# Side-chain replacements in a minibinder against flagellar FliJ

Target, the flagellar protein FliJ from Hyphomonadaceae: MAQKGPPLQKLVALKRQRAEQDLLSVQQELTALKTDLQRLEADLAALNGEAGGIESHILSYEHGYAQRQTFAIQACRAKIAEKEAEFVAAREALKRAFDSEQRLRRESGRP

Starting binder, 86 residues: SNGVMERLKLKNPEEVLFFTVFLILYVERQRKKAAGDPEKTKKYDDILEELRKIEKFIEENGDKITDEQIKEFHEQFKELVKLLAQ

In silico complex, binder last:
């Protein structure tokens, strides 16, 4: 039957759409960060090849090659952890917006 | 031998942390290559457990870490590197 007035229903739908867009944005950022991490890890692994043992890897670290890559990897992992927390928050925000929209639909017009 | 570890200078907690992370990344790669060998997998898991404890300790205690503790971590790294070189 009749739902609550069009302005309120439209506002709640727009808030849900915003929450969906925010979630997609965080997911895209996570994907980009994970791709960057994969490249950084591959670059570090390649510095001494498969034949290099721990001592040659430490030598590369001492000369600065591996230190720079290790810093970049740690920074990237930290950004991923931060974005994963944002993903959880964005998912919860979407759930709340969806629940609010569904509640309004039930109160305005029941199937 | 241990020549590279003797030359490696770790002056502050940040440098200890970065070297810890470097070793974790190395051991994780070795563990992956050793898939299907339970003895090597256990060795690498034991080493990773120790490295992650060091990492957590530094992250929790950064500005409180003493020069003596830094020396202790350096000695611990020497032992872990010996195990990794086997």
């Amino acid at each position: 039957m009749a739902q609550k007035g069009p302005p309120l229903q439209k506002l709640v739908a727009l808030k849900r759409q915003r929450a969906e867009q925010d979630l997609l944005s965080v997911q895209q950022e996570l994907t980009a960060l994970k791709t960057d991490l994969q490249r950084l890890e591959a670059d570090l692994a390649a510095l001494n090849g498969e034949a290099g043992g721990i001592e040659s890897h430490i030598l590369s670290y001492e000369h600065g090659y591996a230190q720079r890559q290790t810093f970049a990897i740690q920074a990237c992992r930290a950004k991923i952890a931060e974005k994963e927390a944002e993903f959880v928050a964005a998912r919860e925000a979407l759930k709340r917006a969806f629940d609010s929209e569904q509640r309004l639909r039930r109160e305005s017009g029941r199937p | 031998s241990n020549g590279v570890m003797e030359r490696l200078k770790l002056k502050n907690p940040e440098e200890v942390l970065f070297f810890t992370v470097f070793l974790i990344l190395y051991v994780e790669r070795q563990r992956k290559k050793a898939a299907g060998d339970p003895e090597k997998t256990k060795k690498y898991d034991d080493i990773l457990e120790e490295l992650r404890k060091i990492e957590k300790f530094i992250e929790e205690n950064g500005d409180k870490i003493t020069d003596e503790q830094i020396k202790e971590f350096h000695e611990q790294f020497k032992e872990l590197v010996k195990l990794l070189a086997q």

The site was a largely helical stretch of FliJ that combined nonpolar and aromatic residues, such as L44, I54, I58, Y61 and F71, with polar and charged ones. The starting binder met it mainly through helix 2, with helices 1 and 4 and a loop also in contact. Every structure and binding outcome here came from a prediction model, and none was measured in an experiment.

## 1. R7K

With R7K, in binder helix 1, the candidate was about as likely to bind as the starting design, by the model. Arginine had formed a salt bridge with target E62. Lysine kept the positive charge but only grazed that residue, and binder M5 lost contact with target I58. The salt bridge appeared dispensable, and the starting design remained the best so far.

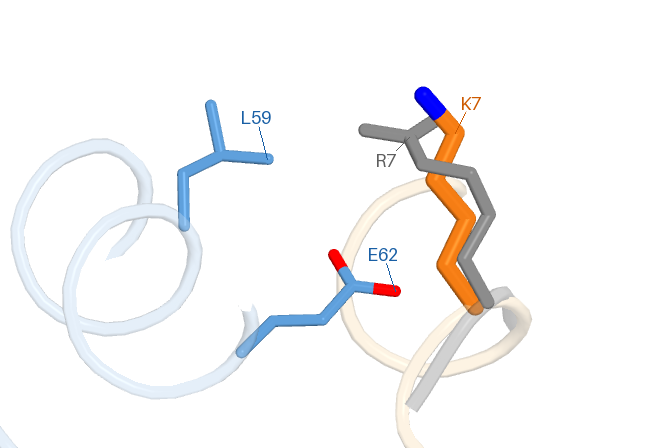
R7K is shown near target L59 and E62, with the old side chain in gray, the new one in orange and target residues in blue. The close-ups each come from a single predicted structure, whose polar contacts are dashed; the text goes by what most predictions agree on, which may be fewer bonds.

## 2. V4I

The helix 1 replacement V4I left the predicted chance of binding essentially unchanged. Valine had rested against target E55, I58 and L59, whereas isoleucine, one carbon larger, met only I58 and L59. The binder's M5 contact with I58 and its R7 salt bridge also disappeared. Valine was retained.

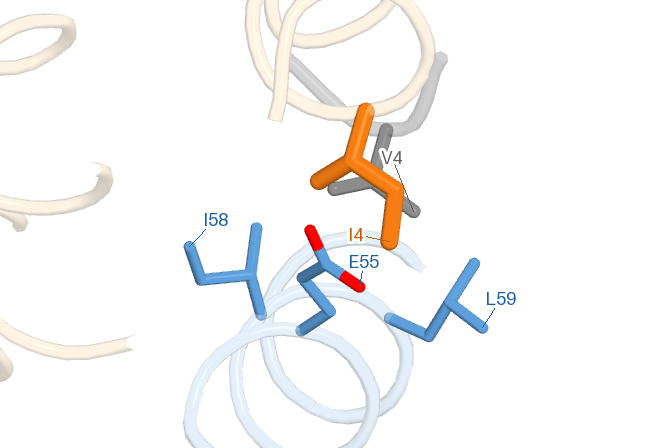
V4I is shown with target E55, I58 and L59.

## 3. R29Q

R29Q, in helix 2, made the binder more likely to bind, by the model. Arginine had lain against target A45, and the shorter, neutral glutamine met both A45 and N48. Nearby, binder Y26 gained contact with N48, while binder Q30 and K33 formed hydrogen bonds to the target backbone at N48 and G49, respectively. Binder M5 and L25 lost their respective contacts with target I58 and I73.

Removing a long, charged side chain may have let this part of the helix settle against the target. The candidate became the best design so far.

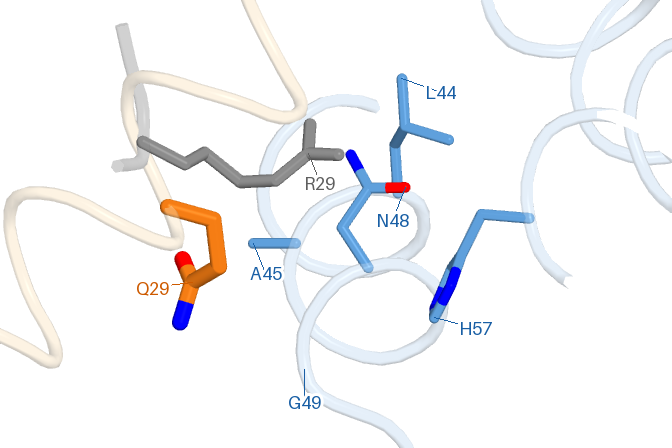
R29Q is shown among target L44, A45, N48, G49 and H57.

## 4. F22Y and L25Y

The next candidate combined F22Y and L25Y in helix 2, and the model judged it more likely to bind. F22 had contacted target H57, I58, Y61 and A66. Y22 kept Y61 and A66, gave up I58, reached L44 and formed a hydrogen bond to the H57 backbone. At binder position 25, leucine had met only target L44. Tyrosine extended to E41, I73 and R77 as well, hydrogen bonding with E41 and R77.

Tyrosine offers a ring for nonpolar surfaces and a hydroxyl for polar partners, a plausible match for this mixed patch. Neither replacement was tested alone, so the gain belonged to the pair. Both were carried forward.

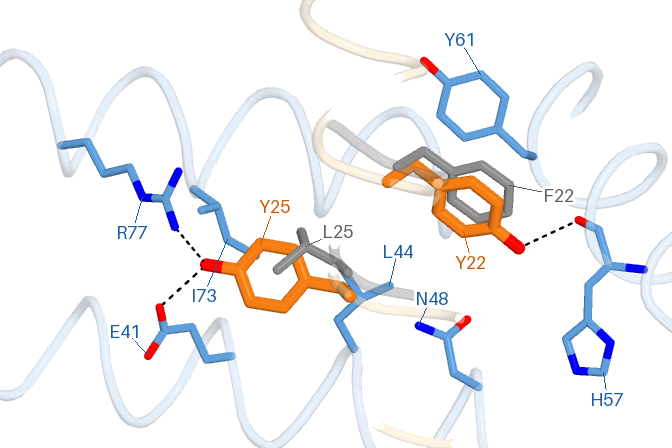
F22Y and L25Y are shown with target E41, L44, N48, H57, Y61, I73 and R77.

## 5. V4I

Tried on the updated binder, V4I was no more or less likely to bind, by the model. This time isoleucine reproduced valine's contacts with target E55, I58 and L59. Either branched nonpolar residue seemed adequate at this helix 1 position, and the best design so far kept valine.

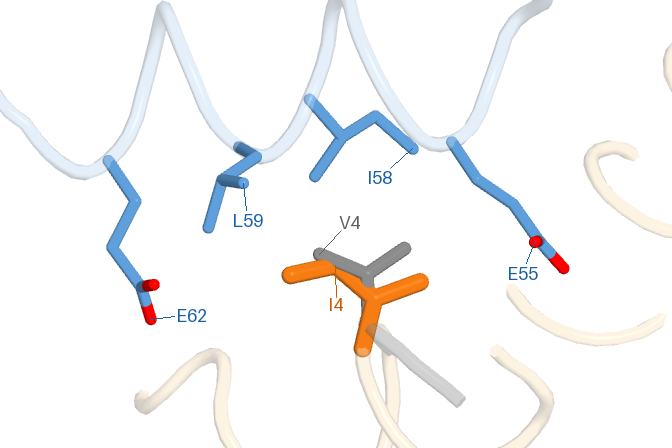
V4I is shown beside target E55, I58, L59 and E62.

## 6. V21I

Predicted binding held steady with V21I in helix 2. Both side chains lay against target T70 and Q74, so the added carbon was accommodated without finding a new partner. The replacement was not adopted.

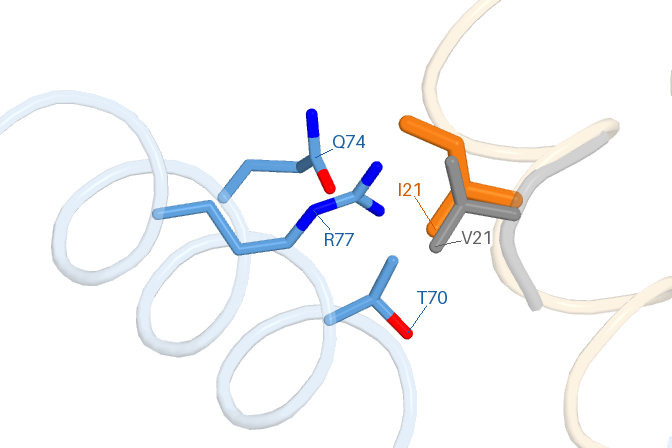
V21I is shown with target T70, Q74 and R77.

## 7. R7K

On the best design so far, R7K made no real difference to the modelled chance of binding. By then the helix 1 arginine only brushed target L59 and E62, and lysine only brushed E62. There seemed to be little interaction to lose, and arginine stayed.

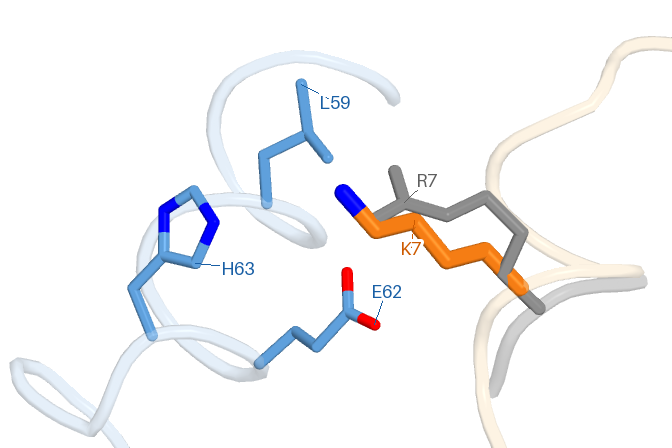
R7K is shown near target L59, E62 and H63.

## 8. E55Y

A candidate carrying E55Y, in the binder's helix 3, was about equally likely to bind, by the model. The glutamate had formed a salt bridge with target R77. Tyrosine gave up that pairing for a glancing contact with target Q74, which suggested that the salt bridge contributed little. The best design so far was unchanged.

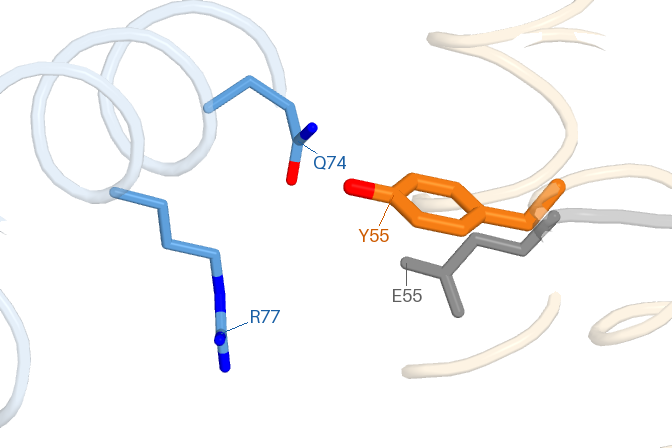
The binder's E55Y replacement is shown with target Q74 and R77.

## 9. V21N

V21N, in helix 2, left the binder far less likely to bind, by the model. Valine had covered target T70 and Q74, but asparagine met only Q74. Binder Y25 lost its hydrogen bond and packing with target E41 and formed a hydrogen bond to Q74, and binder E55 lost its salt bridge with target R77. A new contact between binder L8 and target Y61 did not compensate.

Since isoleucine had been tolerated, the position probably needed nonpolar bulk against the methyl group of T70, which may also have helped to position Y25. The candidate was dropped.

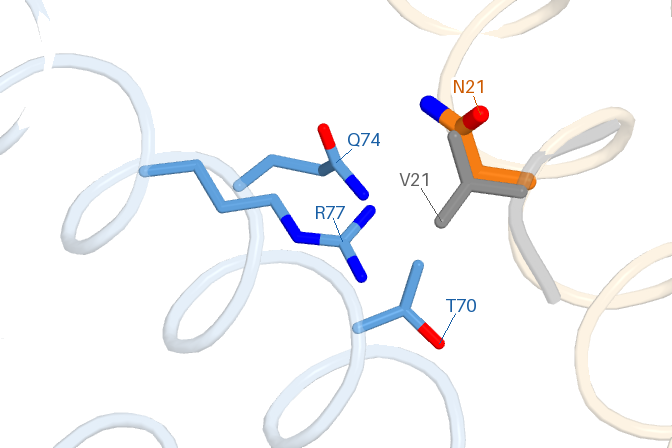
V21N is shown with target T70, Q74 and R77.

## 10. V21T and Y25H

Together, the helix 2 replacements V21T and Y25H gave a design that the model found less likely to bind. Threonine, shaped much like valine, kept target T70 and Q74 and added a hydrogen bond to Q74. Histidine still met target E41, L44 and I73, but lost tyrosine's hydrogen bond to E41 and all contact with R77. Binder L8 gained a backbone hydrogen bond with target E62.

The shorter reach at position 25, the added polarity at position 21, or both could have been responsible. Neither replacement was kept.

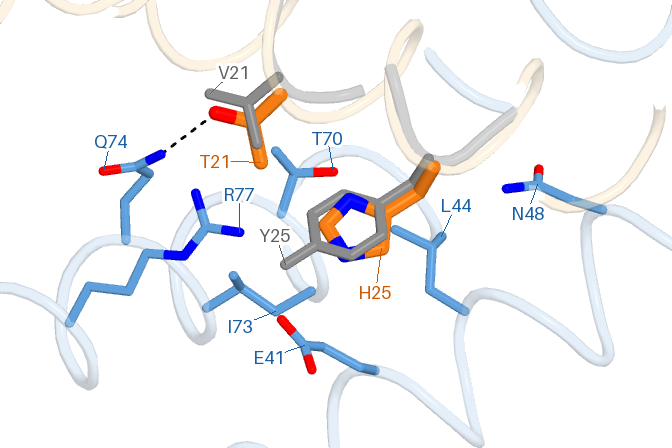
Y25H and V21T are shown with target E41, L44, N48, T70, I73, Q74 and R77.

## 11. Y26T

By the model, binding became much less likely with Y26T in helix 2. Tyrosine had spanned target N48, I54 and H57, while the small threonine reached only H57. Binder Q29 and Q30 lost their interactions with N48, and binder Y25 lost its hydrogen bond to target R77.

Binder M5 and L8 gained contacts with target I58 and Y61, and binder Y22 formed a hydrogen bond to N48, but these were not enough. The large ring apparently filled space and supported its neighbours, and tyrosine was retained.

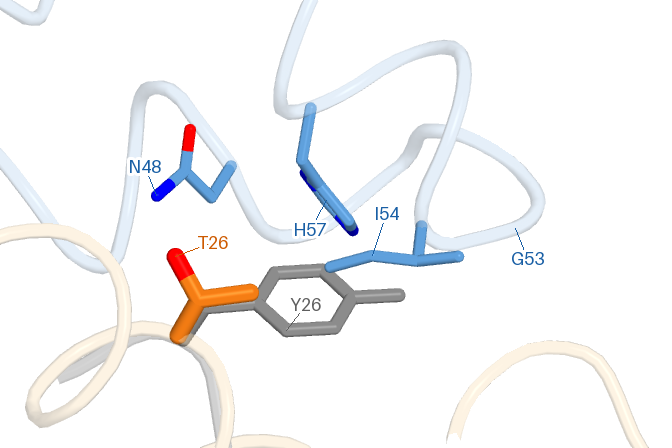
Y26T is shown with target N48, G53, I54 and H57.

## 12. R7L

R7L, in helix 1, was neutral for predicted binding. Leucine, like arginine, merely skimmed target L59 and E62. Elsewhere, binder L8 gained contact with target Y61 and binder E55 lost its salt bridge with target R77. Position 7 did not seem to need a positive charge, but with no gain, arginine stayed.

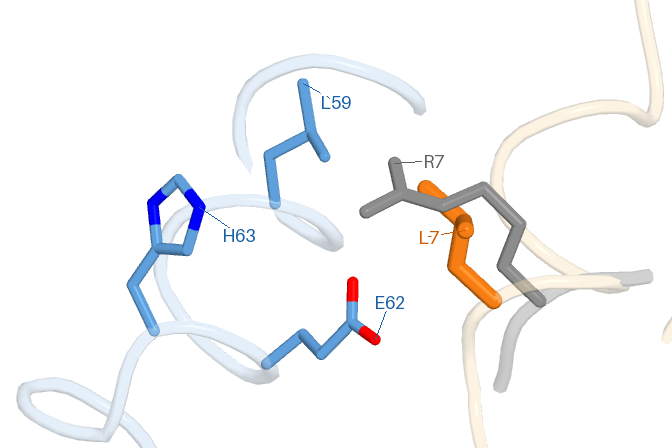
R7L is shown near target L59, E62 and H63.

## 13. F19Y

The model rated the F19Y candidate less likely to bind. In helix 2, phenylalanine had nestled against target I58 and Y61, with a backbone hydrogen bond to Y61. Tyrosine still touched Y61 but lost both I58 and the hydrogen bond. Its hydroxyl may have fitted poorly in this nonpolar spot and shifted the ring. Phenylalanine was kept.

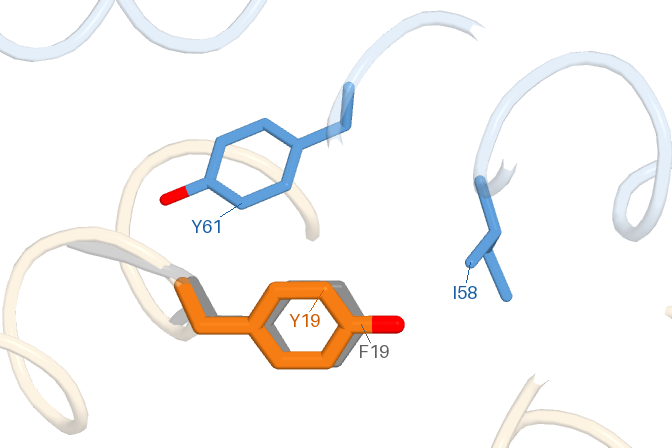
F19Y is shown with target I58 and Y61.

## 14. Y26E

With Y26E in helix 2, the binder was less likely to bind, by the model. Glutamate preserved tyrosine's contacts with target N48, I54 and H57 and added a hydrogen bond to H57. Binder M5, L8 and Y22 made the same gains as with Y26T, but binder Q29 lost target A45 and Q30 lost its hydrogen bond to the N48 backbone.

Glutamate's longer reach may explain why it cost less than threonine, although neither supplied the broad face of an aromatic ring. The candidate was set aside.

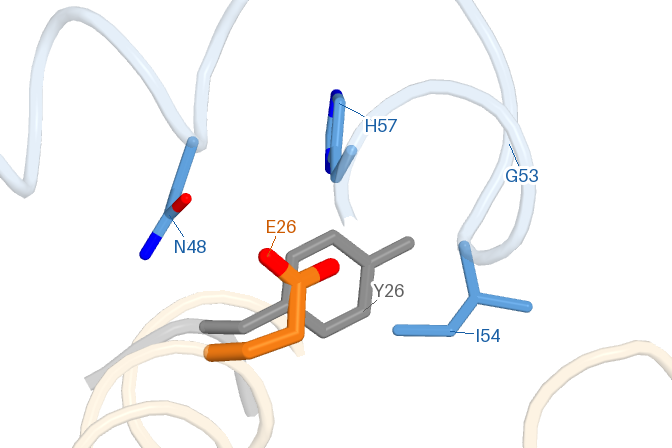
Y26E is shown with target N48, G53, I54 and H57.

## 15. L23Y

L23Y, also in helix 2, made the design far less likely to bind, by the model. Leucine had made only slight contact with target I54. With tyrosine, the model could not place the binder reliably, so no contacts were available to explain the result. The bulkier ring may have crowded the interface or the binder's own core. Leucine stayed.

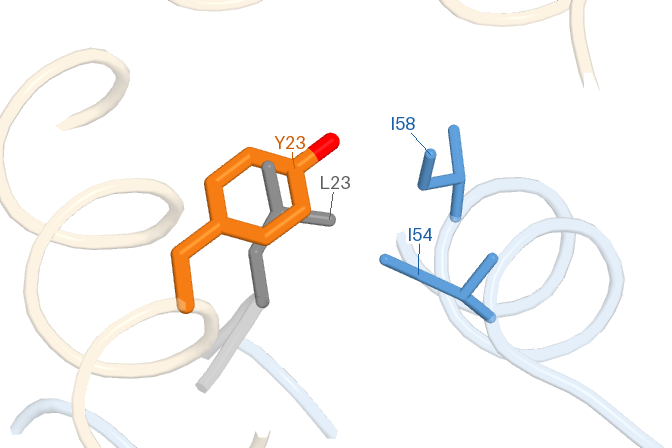
L23Y is shown with target I54 and I58.

## 16. M5L and L84I

Pairing M5L in helix 1 with L84I in helix 4 left the modelled likelihood of binding about where it was. Methionine had grazed target I58, and leucine made no consistent contact with the target. Isoleucine at binder position 84 met target I54 as leucine had, and binder L8 gained target Y61. These conservative replacements were tolerated together but not carried forward.

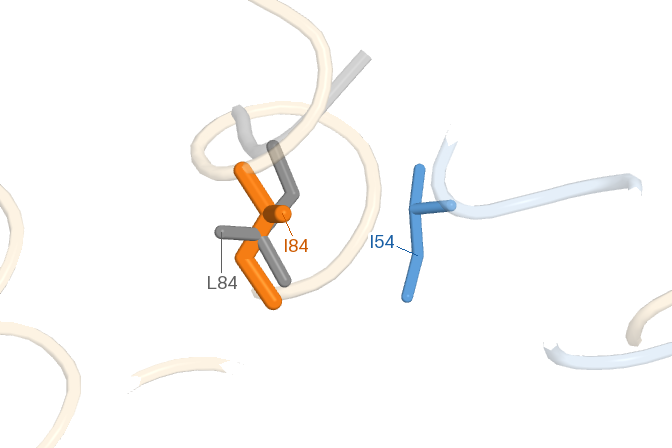
L84I is shown with target I54.

## 17. F18L

F18L, in helix 2, produced a candidate more likely to bind, by the model. Phenylalanine had contacted target F71 and Q74. Leucine kept F71 and exchanged Q74 for Q67 and T70, while binder Y22 also gained T70. The smaller, more flexible side chain may have fitted this stretch of target helix more closely than the flat ring. The replacement was kept.

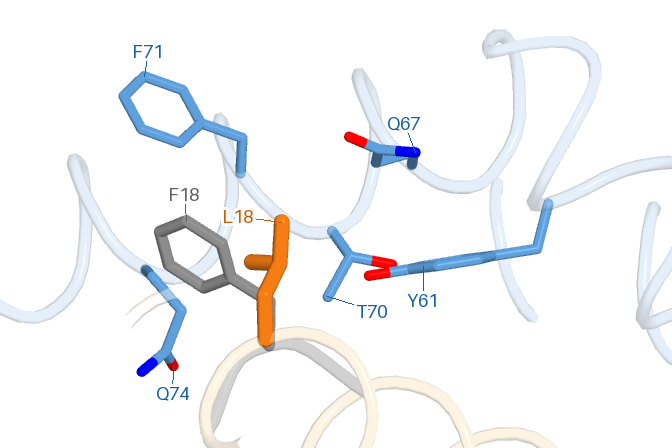
F18L is shown with target Y61, Q67, T70, F71 and Q74.

## The final design

The best design overall came from candidate 17 and carried F18L, F22Y, L25Y and R29Q, all in helix 2. By the model, it was far more likely to bind than the starting design, and its interface was predicted with confidence.

Final sequence: SNGVMERLKLKNPEEVLLFTVYLIYYVEQQRKKAAGDPEKTKKYDDILEELRKIEKFIEENGDKITDEQIKEFHEQFKELVKLLAQ

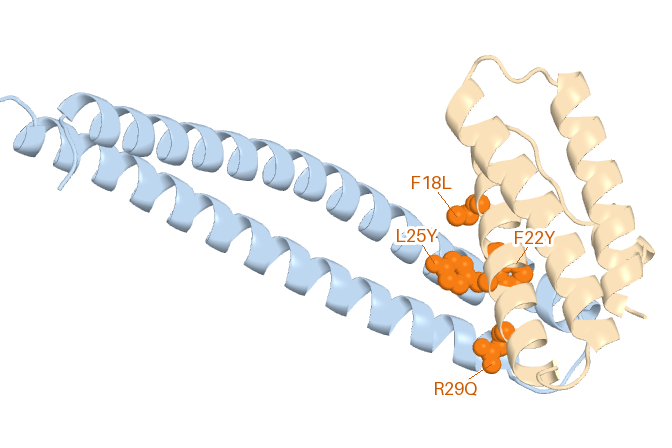
The whole final complex is shown with the target in pale blue, the binder in pale orange and the side chains that differ from the start as orange spheres.

## What the predictions favored against FliJ

Binder helix 2 carried the interface. At one end, the predictions favored nonpolar side chains: leucine at 18 against target Q67, T70 and F71, phenylalanine at 19 against target I58 and Y61, and valine or isoleucine at 21 against target T70 and Q74. In the middle, they favored the tyrosine pair at 22 and 25, which combined packing with hydrogen bonds to target E41, R77 and the H57 backbone. They also favored tyrosine at 26, across target N48, I54 and H57. Further along, glutamine at 29 was preferred to arginine, with binder Q30 and K33 bonding to the target backbone.

Binder V4, V81 and L84 added nonpolar contacts around target I54, I58 and L59. Positions 4, 5 and 84 accepted the conservative replacements tried, and the salt bridges from binder R7 and E55, though present in the final model, appeared optional.

The predictions argued against a hydroxyl on the ring at 19, asparagine at 21, threonine at 21 combined with histidine at 25, tyrosine at 23, and a small or acidic residue at 26. An added hydrogen bond was not enough by itself, and the model seemed to favor those that came with well-fitted packing.